# Minibinder design against 5-hydroxyisourate hydrolase

The target was 5-hydroxyisourate hydrolase from Alphaproteobacteria.

Target sequence: MAEGRLTTHVLDTARGMPAAGVKIMLYRISGQSHRKIAEVVTNADGRTDAPLLAGAKLTTGSYELVFGAGDYLRASGQAGEGVLFLDEIPIRFGVPDAGAHYHVPLLISPFAYSTYRGS

Starting binder: SNEFKKELLDILKEDMKDSNDEPLIRVSKYVLDDFFEFWEEGMFTKEQAKEDFKEFLEVLKEMRNQ

All structures and binding changes described here were computed by a predictive model, not measured.

## Helix 2, its neighboring loop and helix 3

The first variant was Phe38→Asn/Met43→Trp. Binder Phe38, in helix 2, lay against target His103, Tyr116, Arg117 and Gly118, while the loop's Met43 met target His101, Gly118 and Ser119. The complex was predicted to be about equally stable, so the starting binder remained the best design so far. Asn38 kept only His103 and Trp43 only Gly118, suggesting that the broader packing was dispensable.

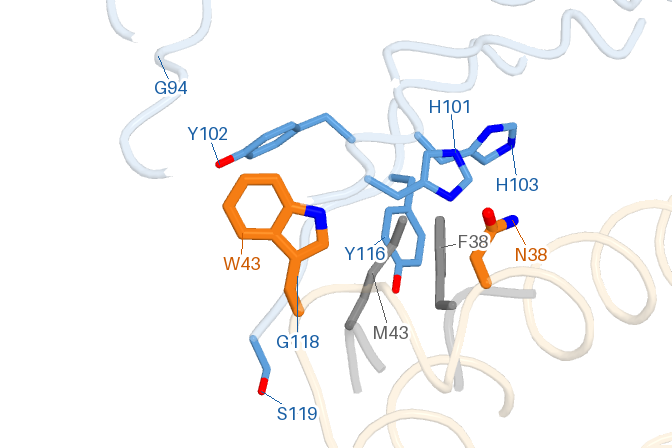
Phe38→Asn/Met43→Trp near target His101, His103 and Gly118, with old side chains gray, new ones orange and target residues blue. In every panel, a dashed line is a polar contact in that particular model; a bond that most other predictions lack is treated as absent in the text.

Asp52→Glu lengthened a helix 3 residue that had no lasting contact with the target. Our model suggested that recognition was essentially unaffected, and Asp52 stayed. Glu52 found no steady partner either.

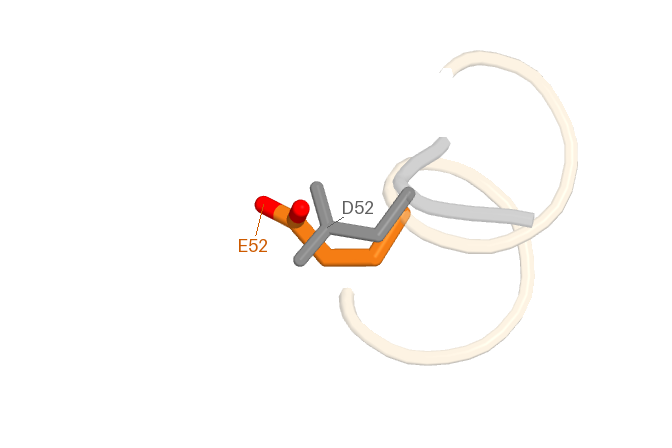
Asp52→Glu, with no target residue close enough to show.

In Asp34→Lys/Val59→Ala, the original aspartate hydrogen-bonded to target His9 and Tyr116 and formed a salt bridge with Arg47, while the valine grazed target Ser114. If tested, this variant should come out behind the best design so far, and it was dropped. It could not be placed reliably on the target. Lysine may have been repelled by Arg47, though its effect was not isolated.

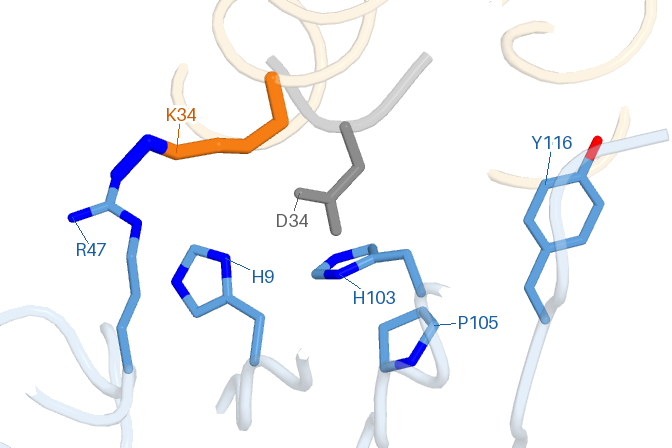
Asp34→Lys near target His9, Arg47 and Tyr116.

Pro23→Thr changed a helix 2 residue that skimmed target Ala14, Arg15 and Gly16. Predicted stability stayed about the same, and proline was retained. Thr23 rested against Arg15, while binder Val27 lost contact with target Leu11.

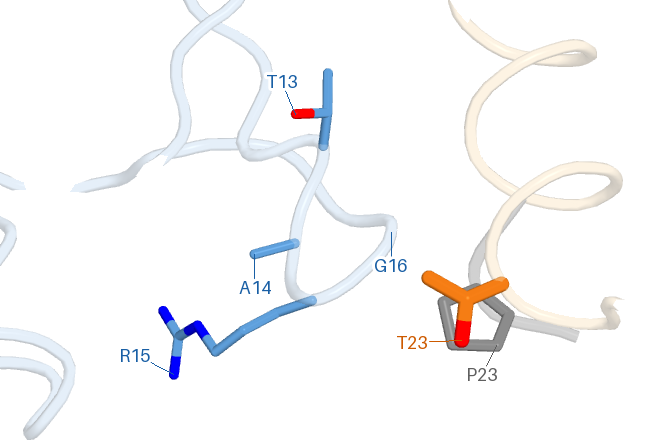
Pro23→Thr near target Ala14, Arg15 and Gly16.

Phe38→Asp/Gln66→Trp removed the ring beside target His103 and Tyr116 and enlarged the binder's last residue, which brushed target Phe111 and Ala112. Modelled recognition hardly changed, and neither replacement was kept. Trp66 settled against Phe111 and Asp38 only grazed target Gly118, again suggesting that position 38 did not need a ring.

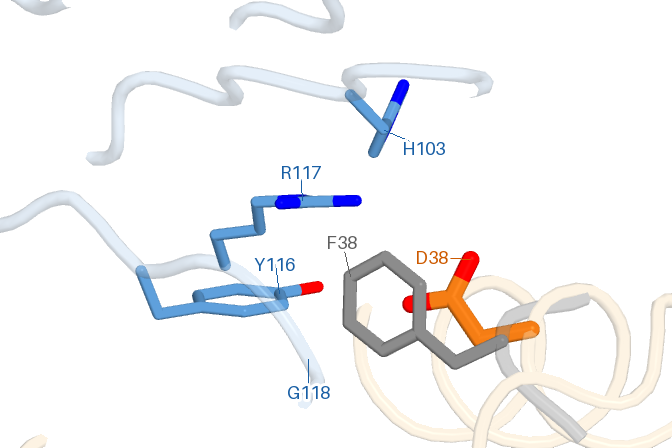
Phe38→Asp near target His103, Tyr116 and Gly118.

Leu60→Met/Met63→Tyr altered helix 3, where both old residues touched target Leu107 and the methionine also reached Thr13, Ile108, Ala112 and Tyr113. The variant was expected to come out level with the best design so far and was set aside. Met60 kept Leu107, Tyr63 hydrogen-bonded to target Ser114, and binder Asp34 and Phe38 lost target Tyr116. Gains and losses may have cancelled.

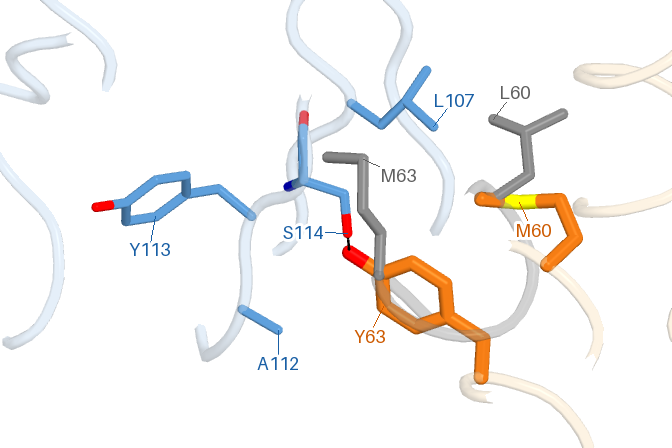
Leu60→Met/Met63→Tyr near target Leu107 and Ser114, with the old binder superimposed on the new pose.

Phe44→Tyr added a hydroxyl to a loop residue lying against target Gly118. The computed complex was about as stable as before, so Phe44 stayed. Tyrosine made the same contact, its hydroxyl apparently adding little.

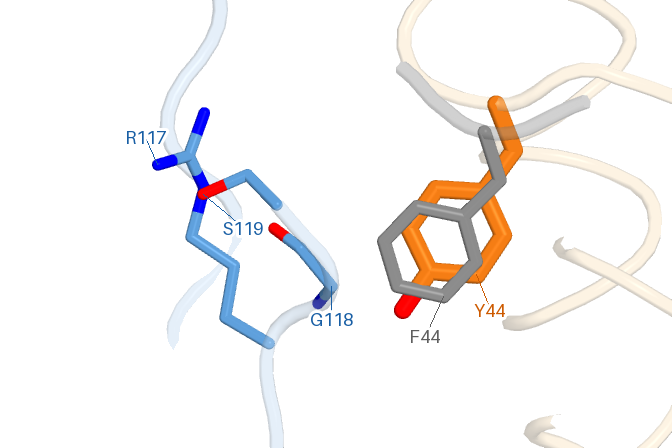
Phe44→Tyr near target Arg117, Gly118 and Ser119.

## The binding face of helix 2

Val31→Glu/Glu41→Tyr replaced a valine in light contact with target Leu11, Leu107 and Tyr116, and a glutamate paired with target Arg5. Our model suggested that this greatly hindered recognition, and it was discarded. No dependable binding pose emerged. A charge beside nonpolar leucines, the loss of the salt bridge, or both could have been responsible.

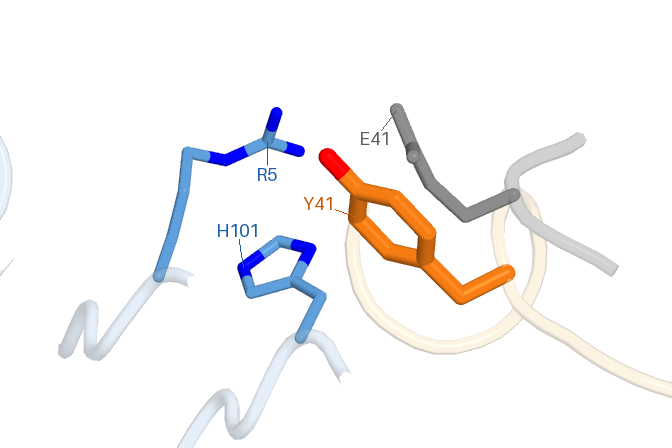
Glu41→Tyr near target Arg5 and His101.

In Pro23→Asp/Phe44→Gln, the proline had skimmed target Ala14 through Gly16, and the phenylalanine had covered target Gly118. In a test, this variant should roughly match the best design so far, which remained the starting binder. Asp23 leaned on target Arg15 and Gln44 kept Gly118, so both positions seemed tolerant.

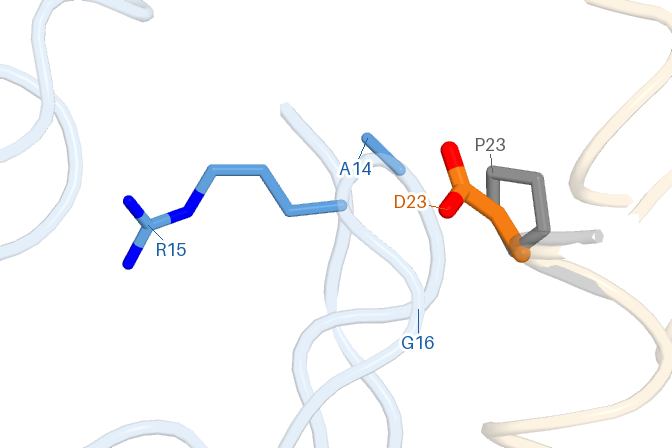
Pro23→Asp near target Ala14, Arg15 and Gly16.

Tyr30→Leu/Phe38→Gln removed one ring from target Leu11 and Pro18, and another from target His103 and Tyr116 through Gly118. Following these replacements, the complex was predicted to be more stable, and this became the best design so far. Leu30 kept the tyrosine's partners and added target Met17, while Gln38 retained only His103. Leucine may have fitted that nonpolar patch better, but neither replacement was tried alone.

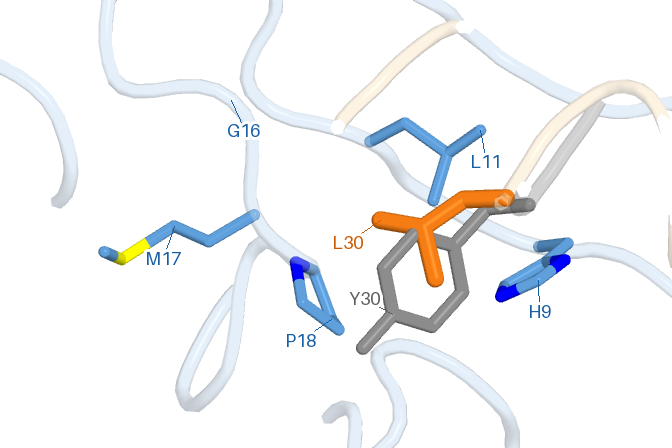
Tyr30→Leu near target Leu11, Met17 and Pro18.

Asp34→Gly removed a side chain that now hydrogen-bonded to target His9, His103 and Tyr116 and paired with Arg47. The model indicated poorer recognition, so Asp34 was retained. Glycine made no lasting contact. Losing the polar network probably explained the decline, and glycine may also have loosened the helix.

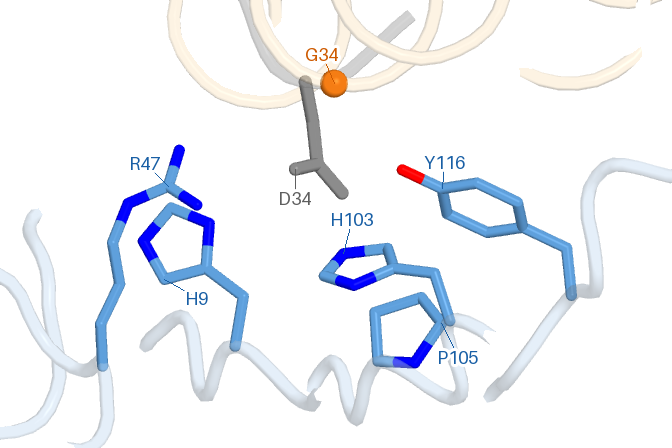
Asp34→Gly near target His9, Arg47 and His103.

Val31→Lys/Asp34→Leu changed the same aspartate along with the valine bordering target Leu11, Leu107 and Tyr116. If tested, this variant should fall far behind the best design so far, and it was not kept. Its position on the target was uncertain. The chemistry looked doubly mismatched, with a charge facing nonpolar residues and a hydrocarbon facing polar ones.

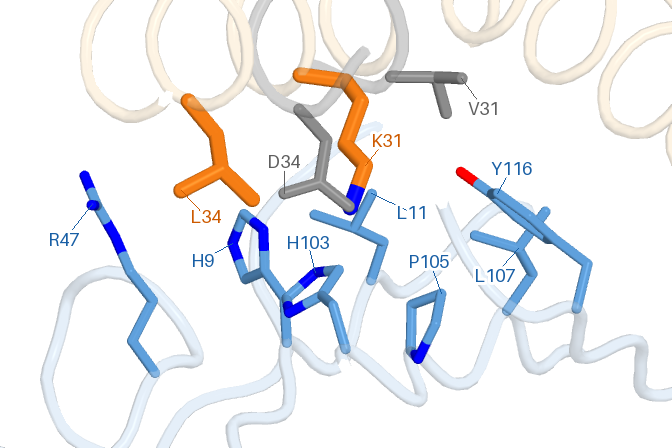
Val31→Lys/Asp34→Leu near target His9, Leu11, Arg47 and Leu107.

## Both helices around target Leu107 and Tyr116

Phe56→Pro replaced a helix 3 ring resting on target Leu107, Thr115 and Tyr116. The predicted complex was more stable, and Pro56 was carried forward. Proline kept only Tyr116; binder Leu60 gained target Thr13 and binder Phe44 gained target Ser119, while binder Met63 lost target Tyr113. Proline usually disrupts helices and may have shifted this one usefully, but the contacts did not clearly explain the gain.

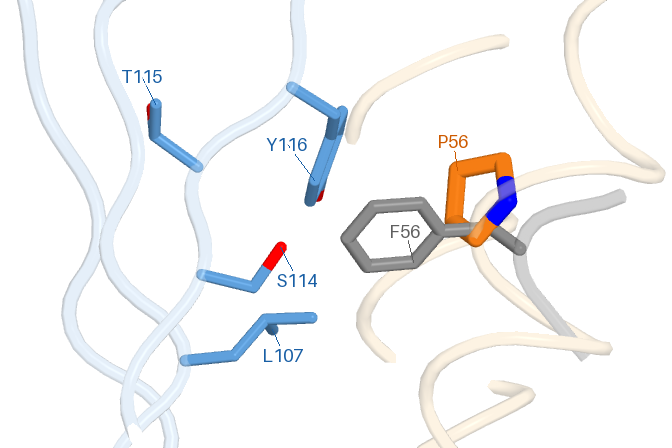
Phe56→Pro near target Leu107, Thr115 and Tyr116.

Glu37→Trp/Met43→Leu changed a glutamate salt-bridged to target Arg47 and a methionine touching target His101. Our model suggested that this hindered recognition, and the pair was dropped. Trp37 lay against target His101 and His103, and Leu43 kept His101, but binder Glu41 lost its hydrogen bond to that residue. The added packing apparently did not make up for the polar losses.

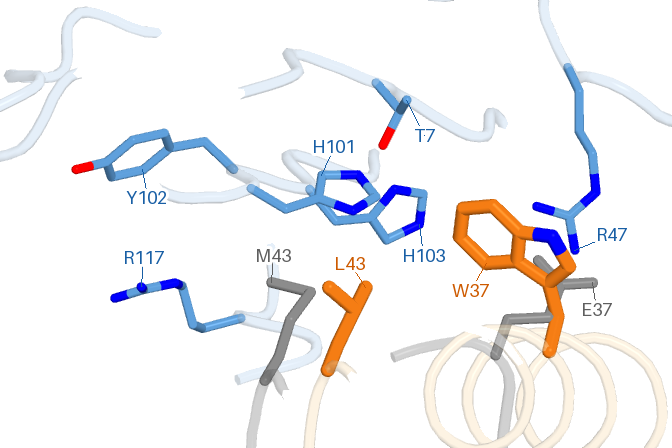
Glu37→Trp/Met43→Leu near target Arg47, His101 and His103.

In Leu60→Ile/Arg64→Leu, the original leucine touched target Thr13 and Leu107, and the arginine hydrogen-bonded to the backbone of target Thr13 and Ala14. The variant was expected to trail the best design so far by a wide margin and was discarded. Ile60 only grazed Leu107, and Leu64 touched Thr13 and Ala14 without hydrogen bonding. Either loss could have loosened the end of helix 3.

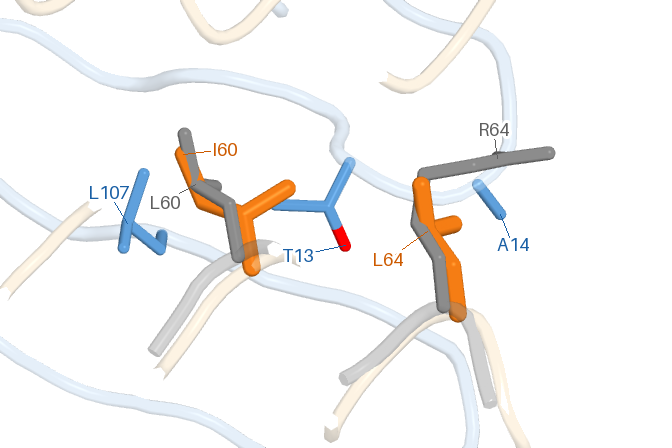
Leu60→Ile/Arg64→Leu near target Thr13, Ala14 and Leu107.

Phe35→Tyr/Val59→Ile enlarged a ring lying on target Tyr116 and a valine that just reached target Leu107 and Ser114. The computed complex was more stable, making this the best design so far. Tyr35 kept Tyr116, Ile59 fitted against Leu107 and Tyr116, and binder Gln38 gained a hydrogen bond to the backbone of target Gly118. Isoleucine may have filled space vacated by binder Phe56, although the two replacements were not separated.

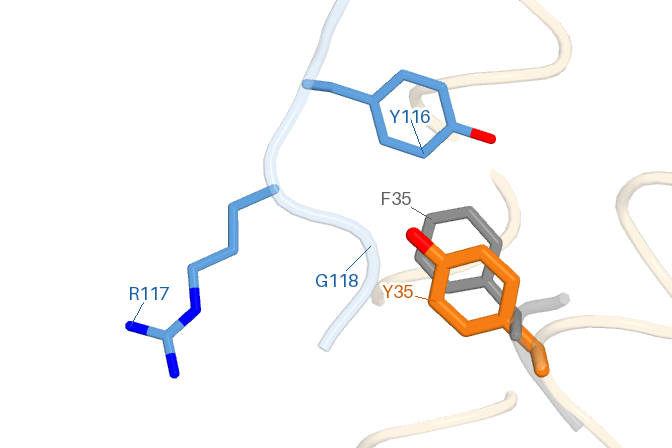
Phe35→Tyr near target Tyr116, Arg117 and Gly118.

Val27→Tyr/Val31→Arg replaced one valine seated against target Leu11 and Gly16 and another brushing target Leu11 and Tyr116. Modelled recognition was far poorer, so both valines stayed. The model found no convincing arrangement for the complex. Bulk or charge may have been to blame, in keeping with the other variants that put a charge at position 31.

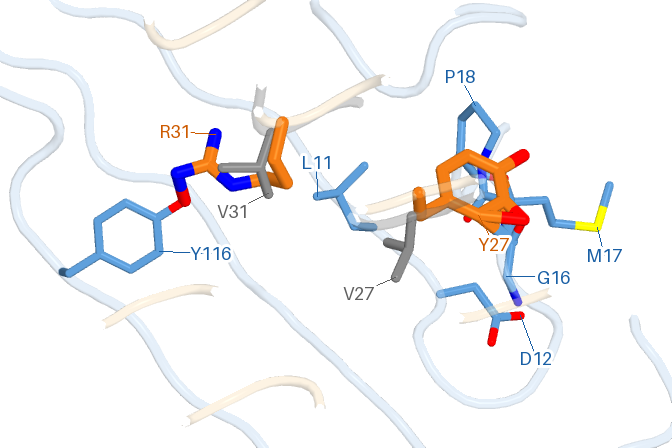
Val27→Tyr/Val31→Arg near target Leu11, Gly16 and Tyr116.

In Asp34→Asn/Met63→Leu, the aspartate had engaged target His9, His103 and Arg47, and the methionine had nestled among target Thr13, Leu107, Ile108, Ala112 and Tyr113. If tested, this variant should come out far behind the best design so far, and it was dropped. Asn34 hydrogen-bonded to His9 and Arg47 but lost His103 and the salt bridge. Leu63 reached only target Leu107, Ala112 and Ser114. The missing charge, the shorter branched side chain, or both probably mattered.

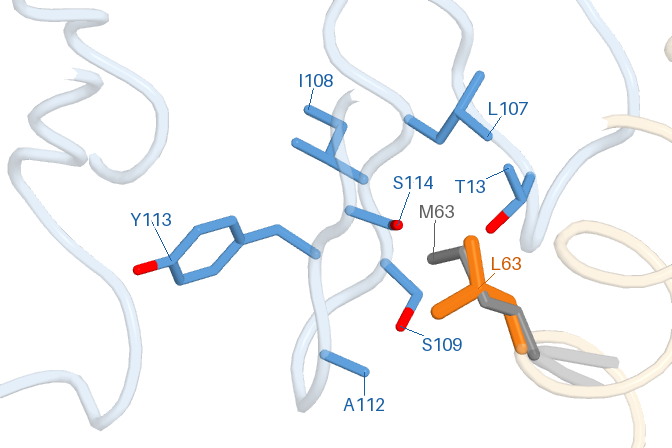
Met63→Leu near target Thr13, Leu107, Ile108, Ala112 and Tyr113.

## The whole interface

The best design overall carried Tyr30→Leu/Phe35→Tyr/Phe38→Gln/Phe56→Pro/Val59→Ile. It was predicted to bind far better than the starting binder, with a confidently modelled interface.

Final binder: SNEFKKELLDILKEDMKDSNDEPLIRVSKLVLDDYFEQWEEGMFTKEQAKEDFKEPLEILKEMRNQ

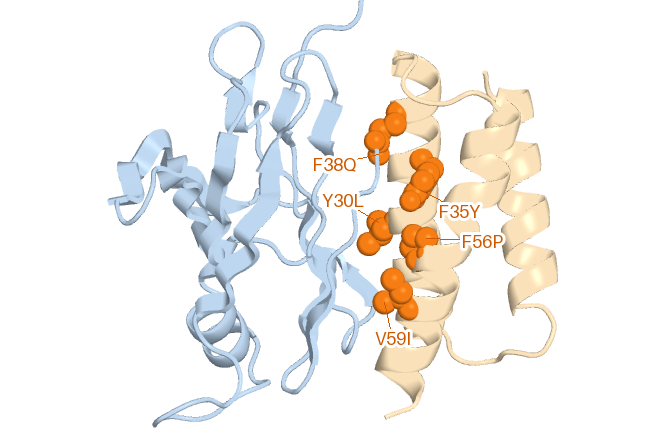
The final complex, with the target pale blue, the binder pale orange and the replaced side chains as orange spheres.

The predictions favored a nonpolar center: binder Val27 and Leu30 against target Leu11, and binder Ile59, Leu60 and a long, flexible Met63 around target Leu107. Target Tyr116 was met by an aromatic ring at binder position 35 and by proline, preferred over phenylalanine, at 56.

Around that center, they favored acidic side chains at binder position 34, facing target His9, His103 and Arg47, and at 37 and 41, facing target Arg47 and Arg5 respectively. Binder Arg64 supplied hydrogen bonds to the target backbone. Of these polar residues, only Asp34 was replaced alone. Binder positions 23, 38, 44 and 52 were more forgiving.

The predictions argued against removing Asp34 and, on the evidence of paired replacements, against charge at 31, bulk at 27, and trading salt bridges or backbone hydrogen bonds for nonpolar contact.